# Nanobody variants against a ParB-like nuclease domain-containing protein

The target is a ParB-like nuclease domain-containing protein from Burkholderiaceae.

Target sequence: MNCPLVDDDTIQAYARAVIEAEGFAAFRPTAPAYRYAVAGLSSERFPPERLHTLPIAEIEPPLRDVGVALFPRAKRILDGMLRGDALPPIYLELLPEIPGPYRYRTTDGFHRFHLSRVLSFSQIPAIVWLSFE

Starting nanobody, numbered sequentially along the chain: QVQLQESGGGLVQAGGSLRLSCKASGIIFSRYVMTWYRQAPGKERELVALIGSNGAIITVDSVKGRFTISRDNVQNTVYLEMNNLKPEDTAVYYCNADNVRANENYWGQGTQVTVSS

A model of the two together, with the target as the first chain:
Amino acid sequence: MNCPLVDDDTIQAYARAVIEAEGFAAFRPTAPAYRYAVAGLSSERFPPERLHTLPIAEIEPPLRDVGVALFPRAKRILDGMLRGDALPPIYLELLPEIPGPYRYRTTDGFHRFHLSRVLSFSQIPAIVWLSFE
Amino acid sequence: QVQLQESGGGLVQAGGSLRLSCKASGIIFSRYVMTWYRQAPGKERELVALIGSNGAIITVDSVKGRFTISRDNVQNTVYLEMNNLKPEDTAVYYCNADNVRANENYWGQGTQVTVSS
Repeated sequence: MNCPLVDDDTIQAYARAVIEAEGFAAFRPTAPAYRYAVAGLSSERFPPERLHTLPIAEIEPPLRDVGVALFPRAKRILDGMLRGDALPPIYLELLPEIPGPYRYRTTDGFHRFHLSRVLSFSQIPAIVWLSFE
Repeated sequence: QVQLQESGGGLVQAGGSLRLSCKASGIIFSRYVMTWYRQAPGKERELVALIGSNGAIITVDSVKGRFTISRDNVQNTVYLEMNNLKPEDTAVYYCNADNVRANENYWGQGTQVTVSS
């Protein structure tokens, strides 16, 4: 199906439909962000000095990786969030200082972003990378 | 008072077609993302297809190519055209209206679709 003009409102509704279908509509977070850990993960990819828990409201919503890819991964992610399993942080890049509402852009972890937002987390664990390096 | 009224369900032979309708009242229809869900006996409710306020469509893989969602913002109605129906499509089909920005979510009562082999 052709959905080249999916907007953020449609993506949010889709993410809400996914949590409803997986039985998570009653989920309420007990912490600002999902629980994360980097134990067993490469410190080169997850350096502790770049790890932050950041407001979701400051992150530009990504408009890609919607559709079928979300469903296979969504159940594993939601189960982890419900159990309080440590999940990986997402990857962000810092946006240039410009007039706009967003400070960051997601470069990896789109599913964790969309699900965190619709589950009403206020923050998300993230690794922030500079555009040039 | 918000109401979502599904219609068009019924009994159909495998390979057949049905068109479901969901008429909304009590909302500004064009502001809502409209979604069809289904629930088979003994199973959890599952997403089938949704259509955004701007007309963007997301359809799950199991029904892609067979089911088509559409909306008529003049008639305040969302449709689900179901073709090449299979017995595993048997379920109660539910209409949902969602306005995330307003934190508003409404459900219809459902319409039964039964596909015989």

All structures and binding changes described here were predicted by computer, and none was measured.

## Ala56Tyr

Predicted affinity increased with Ala56Tyr in CDR2. Alanine had touched only the target's Val6, while the larger tyrosine also reached Pro4 in the same loop, probably burying more nonpolar surface. This variant became the working design.

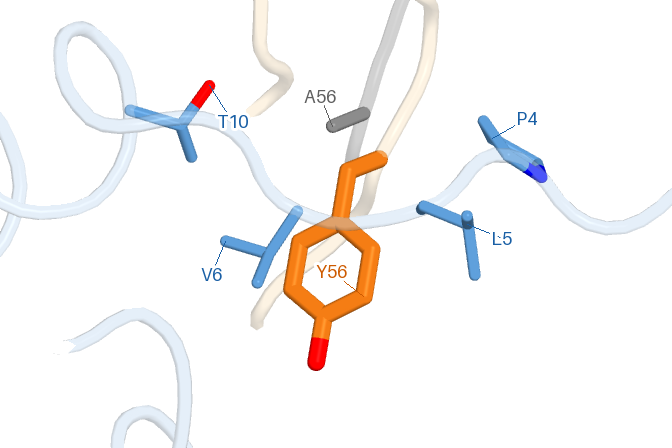
Ala56Tyr beside target Pro4, Leu5, Val6 and Thr10, with the old side chain gray, the new one orange and target residues blue. Only one of the repeated predictions is pictured each time, with dashes for its possible hydrogen bonds; the description keeps to bonds found in a majority of the models.

## Tyr56Val

Tyr56Val sharply reduced predicted binding, and tyrosine stayed. The variant could not be placed reliably on the target. Valine may be too short to replace the ring against target Pro4 and Val6, although length alone is an incomplete explanation, since alanine had been tolerated.

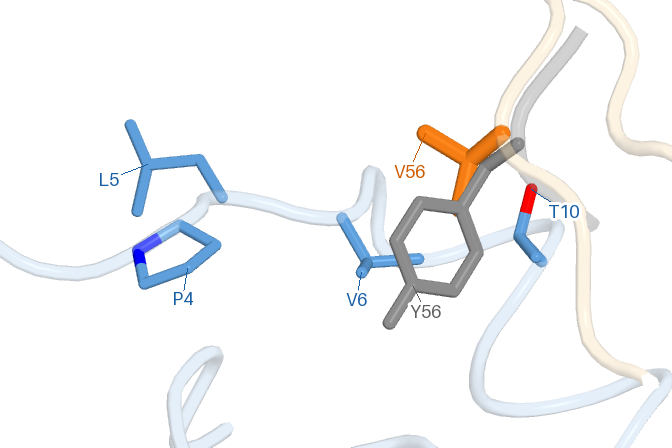
Tyr56Val with target Pro4, Leu5, Val6 and Thr10.

## Val33Ser

The modelled interaction got stronger with Val33Ser in CDR1, and the swap was kept. Valine had rested against the target's helical Ala13, which serine only grazed. Meanwhile, the binder's Tyr56 gained contacts with target Leu5 and Thr10, suggesting that the smaller residue let CDR2 settle closer.

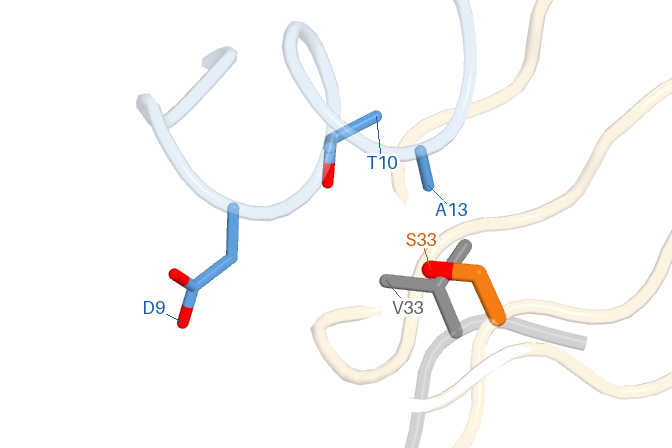
Val33Ser near target Asp9, Thr10 and Ala13.

## Arg101Ala

Predicted affinity was much lower with Arg101Ala in CDR3, so arginine was retained. It had lain against the target's Asp9 and formed a salt bridge that alanine could not supply. The binder's Asp98 also lost packing against target Arg16. A positive partner for Asp9 appeared to matter.

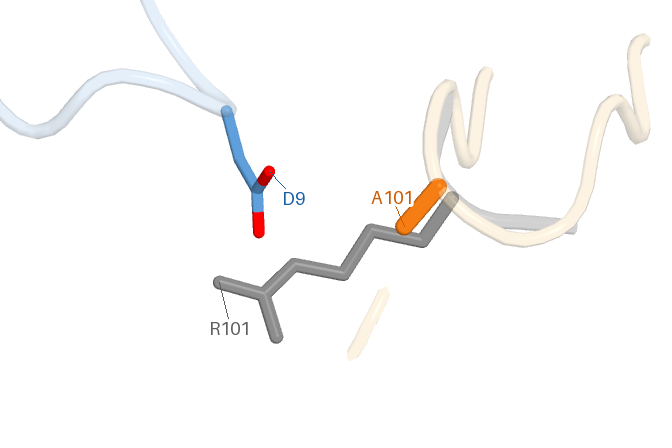
Arg101Ala beside target Asp9.

## Gly52Asp

Gly52Asp in CDR2 was expected to reduce affinity greatly and was dropped. Glycine had just brushed the target's Thr10, and the variant had no dependable binding position. Aspartate probably crowded this spot, and its charge may also have been unwelcome near target Asp7.

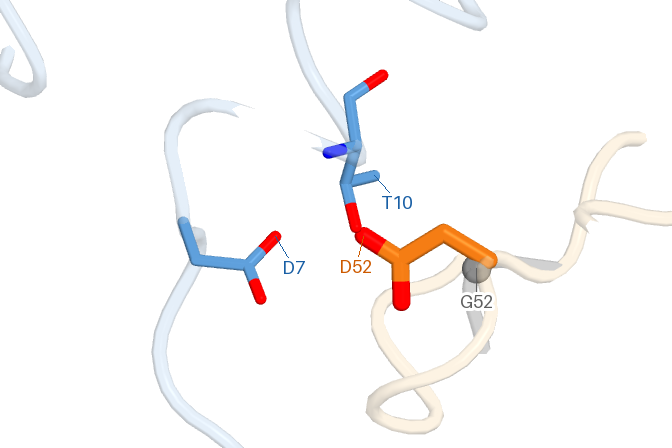
Gly52Asp overlaid on the earlier design's pose, with target Asp7 and Thr10.

## Ser33Val + Leu50Gly + Tyr56Arg + Ile58Ser

Together, these swaps made the modelled interaction far weaker, and none was kept. No convincing complex emerged. They undid the earlier serine swap and removed three CDR2 side chains that had covered target Leu5, Val6, Thr10, Ala13 and Tyr14. Lost hydrophobic packing was a plausible cause, but no single swap could be blamed.

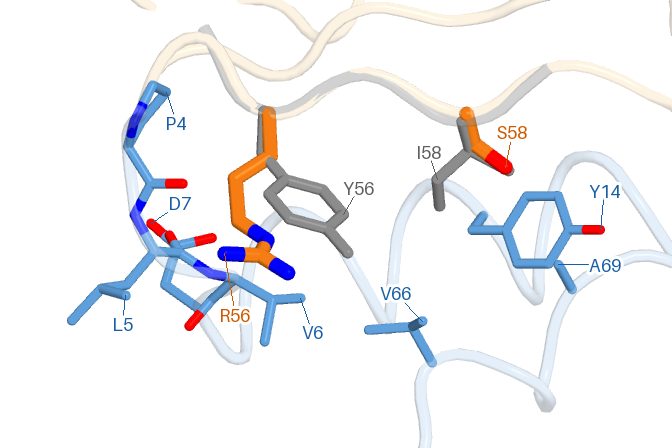
Tyr56Arg and Ile58Ser overlaid on the earlier design's pose, with target residues including Pro4, Leu5, Val6 and Tyr14.

## Ser53Lys

Predicted binding was essentially unchanged by Ser53Lys in CDR2, so the working design stood. Serine had made no lasting contact, whereas lysine lay against the target's Asp9 and formed a salt bridge. The binder's Arg101 already paired with that aspartate, which may explain why a second partner added little.

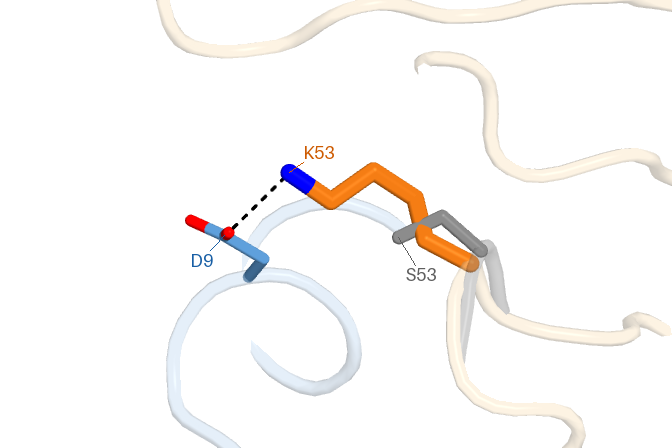
Ser53Lys beside target Asp9.

## Ser53Lys + Asp98Tyr + Arg101Lys + Asn103Gly

Predicted affinity was higher with this combination, which became the working design. The binder's Lys53 took over the salt bridge to target Asp9, while Lys101 made no steady contact. In CDR3, Tyr98 gave up aspartate's salt bridge to target Arg16 but packed against both Arg16 and Ala13, and Gly103 lost asparagine's hydrogen bond to Arg16.

Nearby, the binder's Val100 traded contact with target Arg16 for Asp9, and its Asn105 gained a hydrogen bond to target Glu20. This variant alone could not show which swap brought the gain.

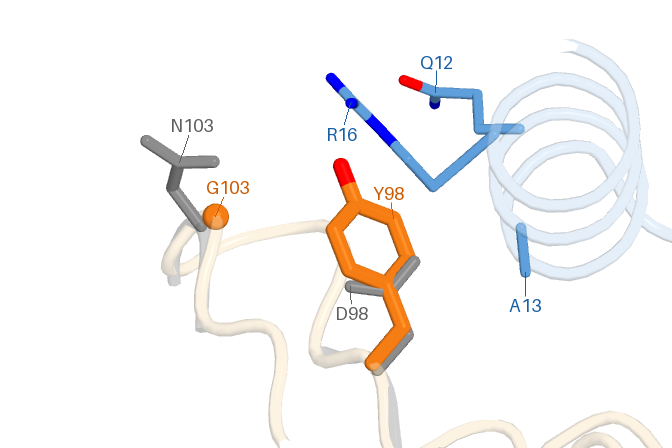
Asp98Tyr and Asn103Gly with target Gln12, Ala13 and Arg16.

## Gly52His

Predicted affinity fell steeply with Gly52His, and glycine remained. As with aspartate, the light contact with target Thr10 gave way to an uncertain binding position. Similar results from two chemically different side chains suggested a lack of room, or a backbone shape that needed glycine.

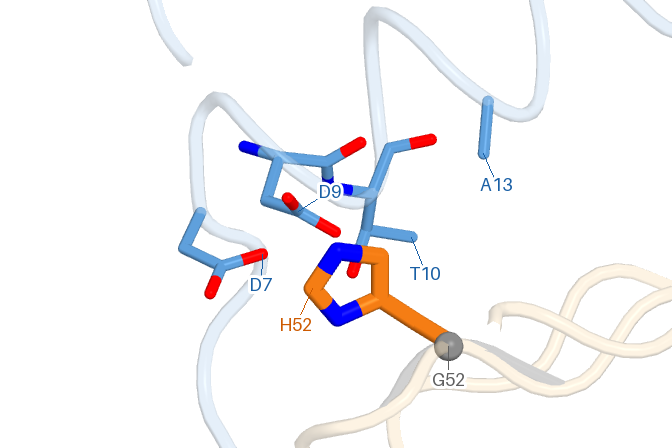
Gly52His overlaid on the earlier design's pose, with target Asp7, Asp9, Thr10 and Ala13.

## Val100Lys

The modelled interaction became much weaker with Val100Lys in CDR3, which was discarded. Valine had fitted against Asp9, Gln12 and Ala13 on the target helix. Lysine offered only a hydrogen bond to Gln12, and the binder's Tyr56 lost contact with target Pro4. Compact nonpolar packing seemed more valuable here than a long, charged side chain.

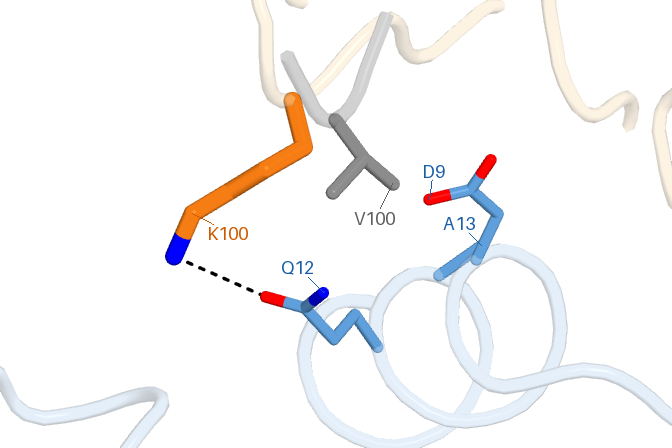
Val100Lys against target Asp9, Gln12 and Ala13.

## Asn54Asp

Asn54Asp in CDR2 lowered predicted affinity, so asparagine stayed. Its amide had hydrogen-bonded to target Asp7, Thr10 and the Leu5 backbone. Aspartate, lacking the amide's donor group, kept only the Thr10 bond and put a negative charge beside Asp7. Repulsion may have shifted the loop, since the binder's Tyr56 also lost target Pro4 and Leu5.

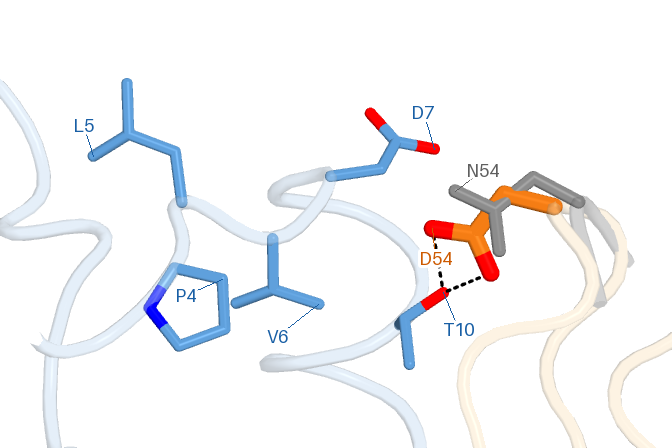
Asn54Asp with target Pro4, Leu5, Val6, Asp7 and Thr10.

## Phe29Val + Gly52Ser + Tyr56Val + Ile58Phe

Predicted binding was greatly reduced by this set, and the working design was unchanged. The binder's Phe29 had made no regular contact, Gly52 had skimmed target Thr10, and Ile58 had met target Tyr14. The variant found no reliable placement. Tyr56Val, already damaging alone, might have accounted for that, leaving the other effects unresolved.

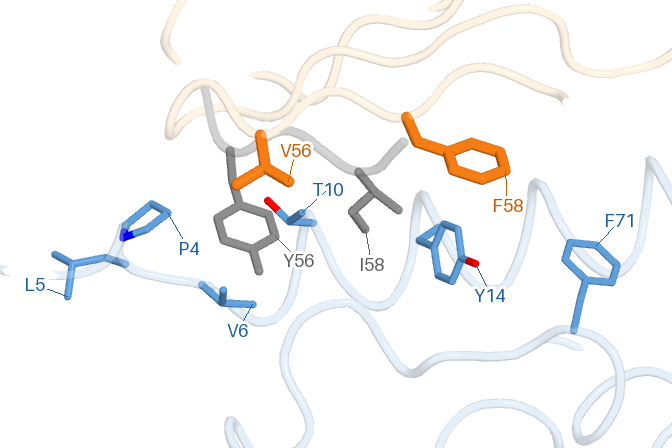
Tyr56Val and Ile58Phe with target Pro4, Leu5, Val6, Thr10, Tyr14 and Phe71.

## Leu50Phe + Asn54His + Gly55Asp + Val100Asp

This group was expected to reduce affinity severely and was set aside. Without a trustworthy complex, the cause could only be inferred. The swaps added bulk by target Ala13 and Tyr14, replaced the amide bonded to the target loop, and introduced acids near target Pro4 and Asp9. Any of these could have contributed.

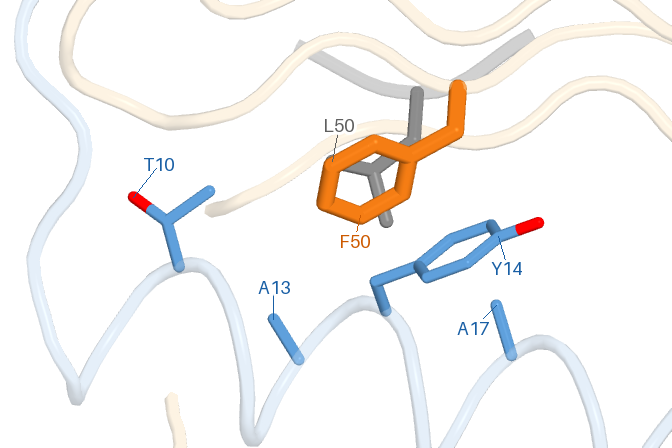
Leu50Phe near target Thr10, Ala13, Tyr14 and Ala17.

## Tyr98Asp

Predicted affinity decreased with the reversion Tyr98Asp, and tyrosine was retained. Aspartate restored the salt bridge to target Arg16, and the binder's Lys101 formed one with target Asp9. However, position 98 lost target Ala13, the binder's Val100 shifted from Asp9 back to Arg16, and its Asn105 lost the bond to Glu20. Tyrosine therefore helped in this background, apparently because its packing outweighed the extra charge pairs.

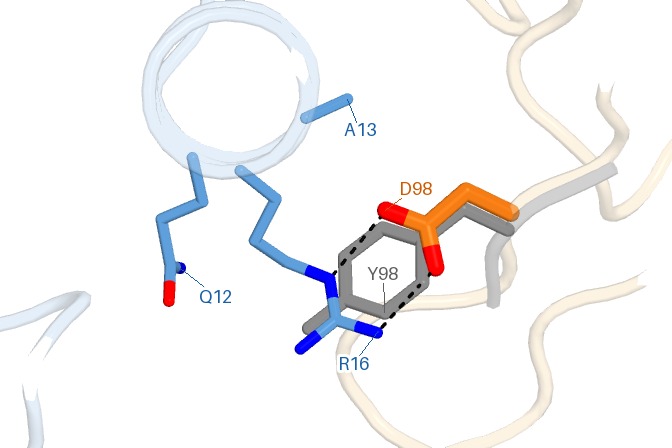
Tyr98Asp with target Gln12, Ala13 and Arg16.

## Leu50Ile

Leu50Ile in CDR2 made predicted affinity far lower and was not adopted. Leucine had nestled against target Ala13 and Tyr14, but the isoleucine variant had no well-defined binding position. The two residues are equal in size and similarly hydrophobic, so branching closer to the backbone probably spoiled the fit.

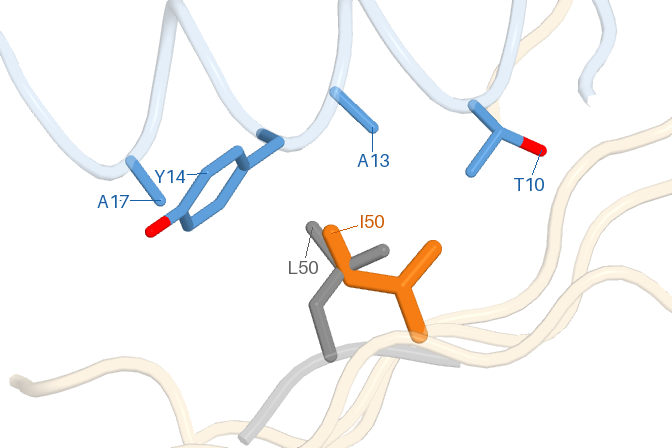
Leu50Ile beside target Thr10, Ala13, Tyr14 and Ala17.

## Tyr98His

With Tyr98His, the modelled interaction weakened greatly, and tyrosine again stayed. Histidine still touched target Arg16 but no longer Ala13, and the binder's Val100 lost contact with target Asp9. The smaller ring offered neither tyrosine's reach nor aspartate's salt bridge, which may explain the size of the drop.

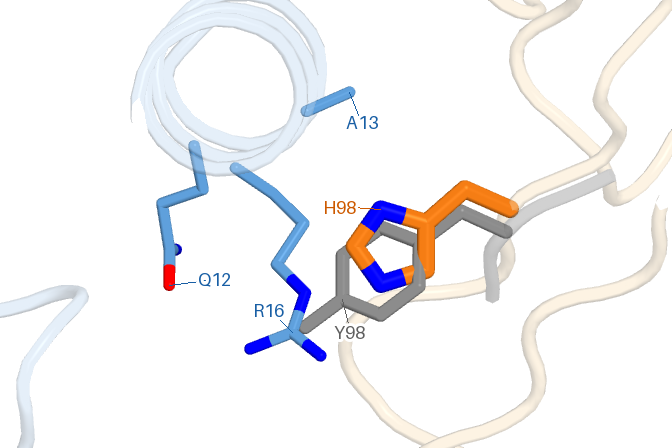
Tyr98His with target Gln12, Ala13 and Arg16.

## Thr35Ser + Asn54Asp + Tyr56Trp + Ile58Ser

Predicted binding was much reduced with these swaps, and none was carried forward. The binder's Thr35 had only glanced off target Ala17, while the other three residues had engaged the target's N-terminal loop, Thr10 and Tyr14. No reliable complex was obtained. Asn54Asp had been unfavorable alone, so tryptophan could not be judged separately.

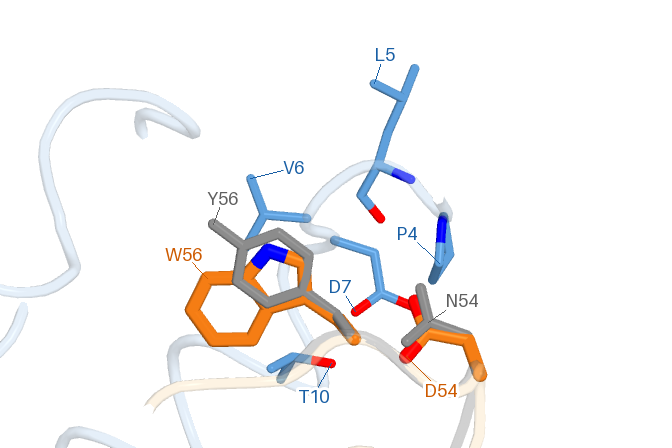
Tyr56Trp and Asn54Asp overlaid on the earlier design's pose, with target Pro4, Leu5, Val6, Asp7 and Thr10.

## Leu50Pro + Lys53Arg + Asn54Gly + Tyr56Leu

Predicted affinity dropped sharply with these CDR2 swaps, leaving the working design in place. The variant's position on the target was unresolved. Arginine preserved the charge facing target Asp9, but proline may have distorted the binder's strand, glycine removed the hydrogen-bonding amide, and leucine replaced the ring covering the target loop. Their effects were not separated.

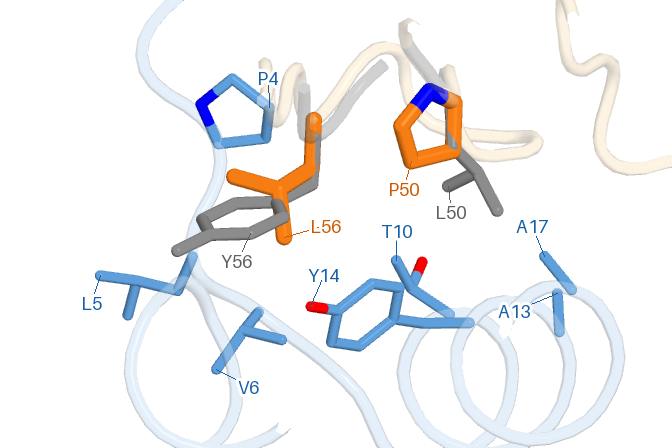
Tyr56Leu and Leu50Pro overlaid on the earlier design's pose, with target Pro4, Leu5, Val6, Thr10, Ala13, Tyr14 and Ala17.

## The final design and what the target favors

The best design carried Val33Ser + Ser53Lys + Ala56Tyr + Asp98Tyr + Arg101Lys + Asn103Gly. Its predicted affinity was far higher than that of the starting nanobody, with moderate confidence in the modelled interface.

Final sequence: QVQLQESGGGLVQAGGSLRLSCKASGIIFSRYSMTWYRQAPGKERELVALIGKNGYIITVDSVKGRFTISRDNVQNTVYLEMNNLKPEDTAVYYCNAYNVKAGENYWGQGTQVTVSS

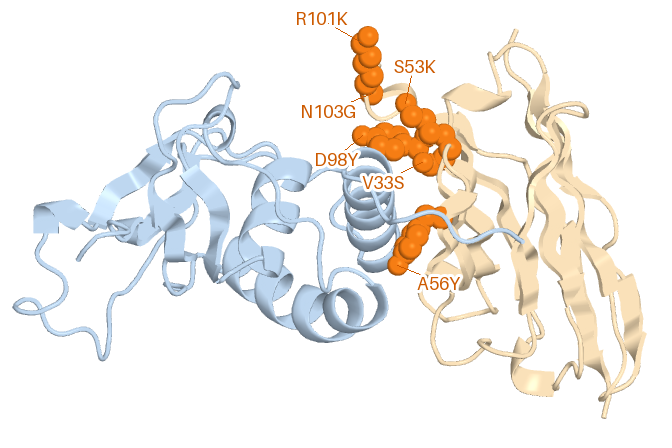
The final complex, with the target pale blue, the binder pale orange and side chains that differ from the start as orange spheres.

The predictions favored a binder that covered both the target's N-terminal loop and the following helix. At the loop, they favored tyrosine at binder position 56, across target Pro4, Leu5, Val6 and Thr10, and a neutral amide at 54 for hydrogen bonds. Target Asp9 appeared to need a positive partner, supplied first by binder Arg101 and later by Lys53, with no clear benefit from having both Arg101 and Lys53.

Along the helix, the preferred binder residues were leucine at 50 against target Ala13 and Tyr14, tyrosine at 98 across Ala13 and Arg16, compact valine at 100, and small serine at 33. The binder's Ile58 and Leu47 also covered target Tyr14, while its Tyr37, Asn105 and Trp107 met target Glu20, but none of these was tested alone.

The predictions argued against replacing the binder's Gly52, placing an acid at 54 beside target Asp7, or putting lysine at 100. Even conservative-looking swaps such as Leu50Ile and Tyr98His were costly, suggesting that this surface favored exact shape over added charge pairs.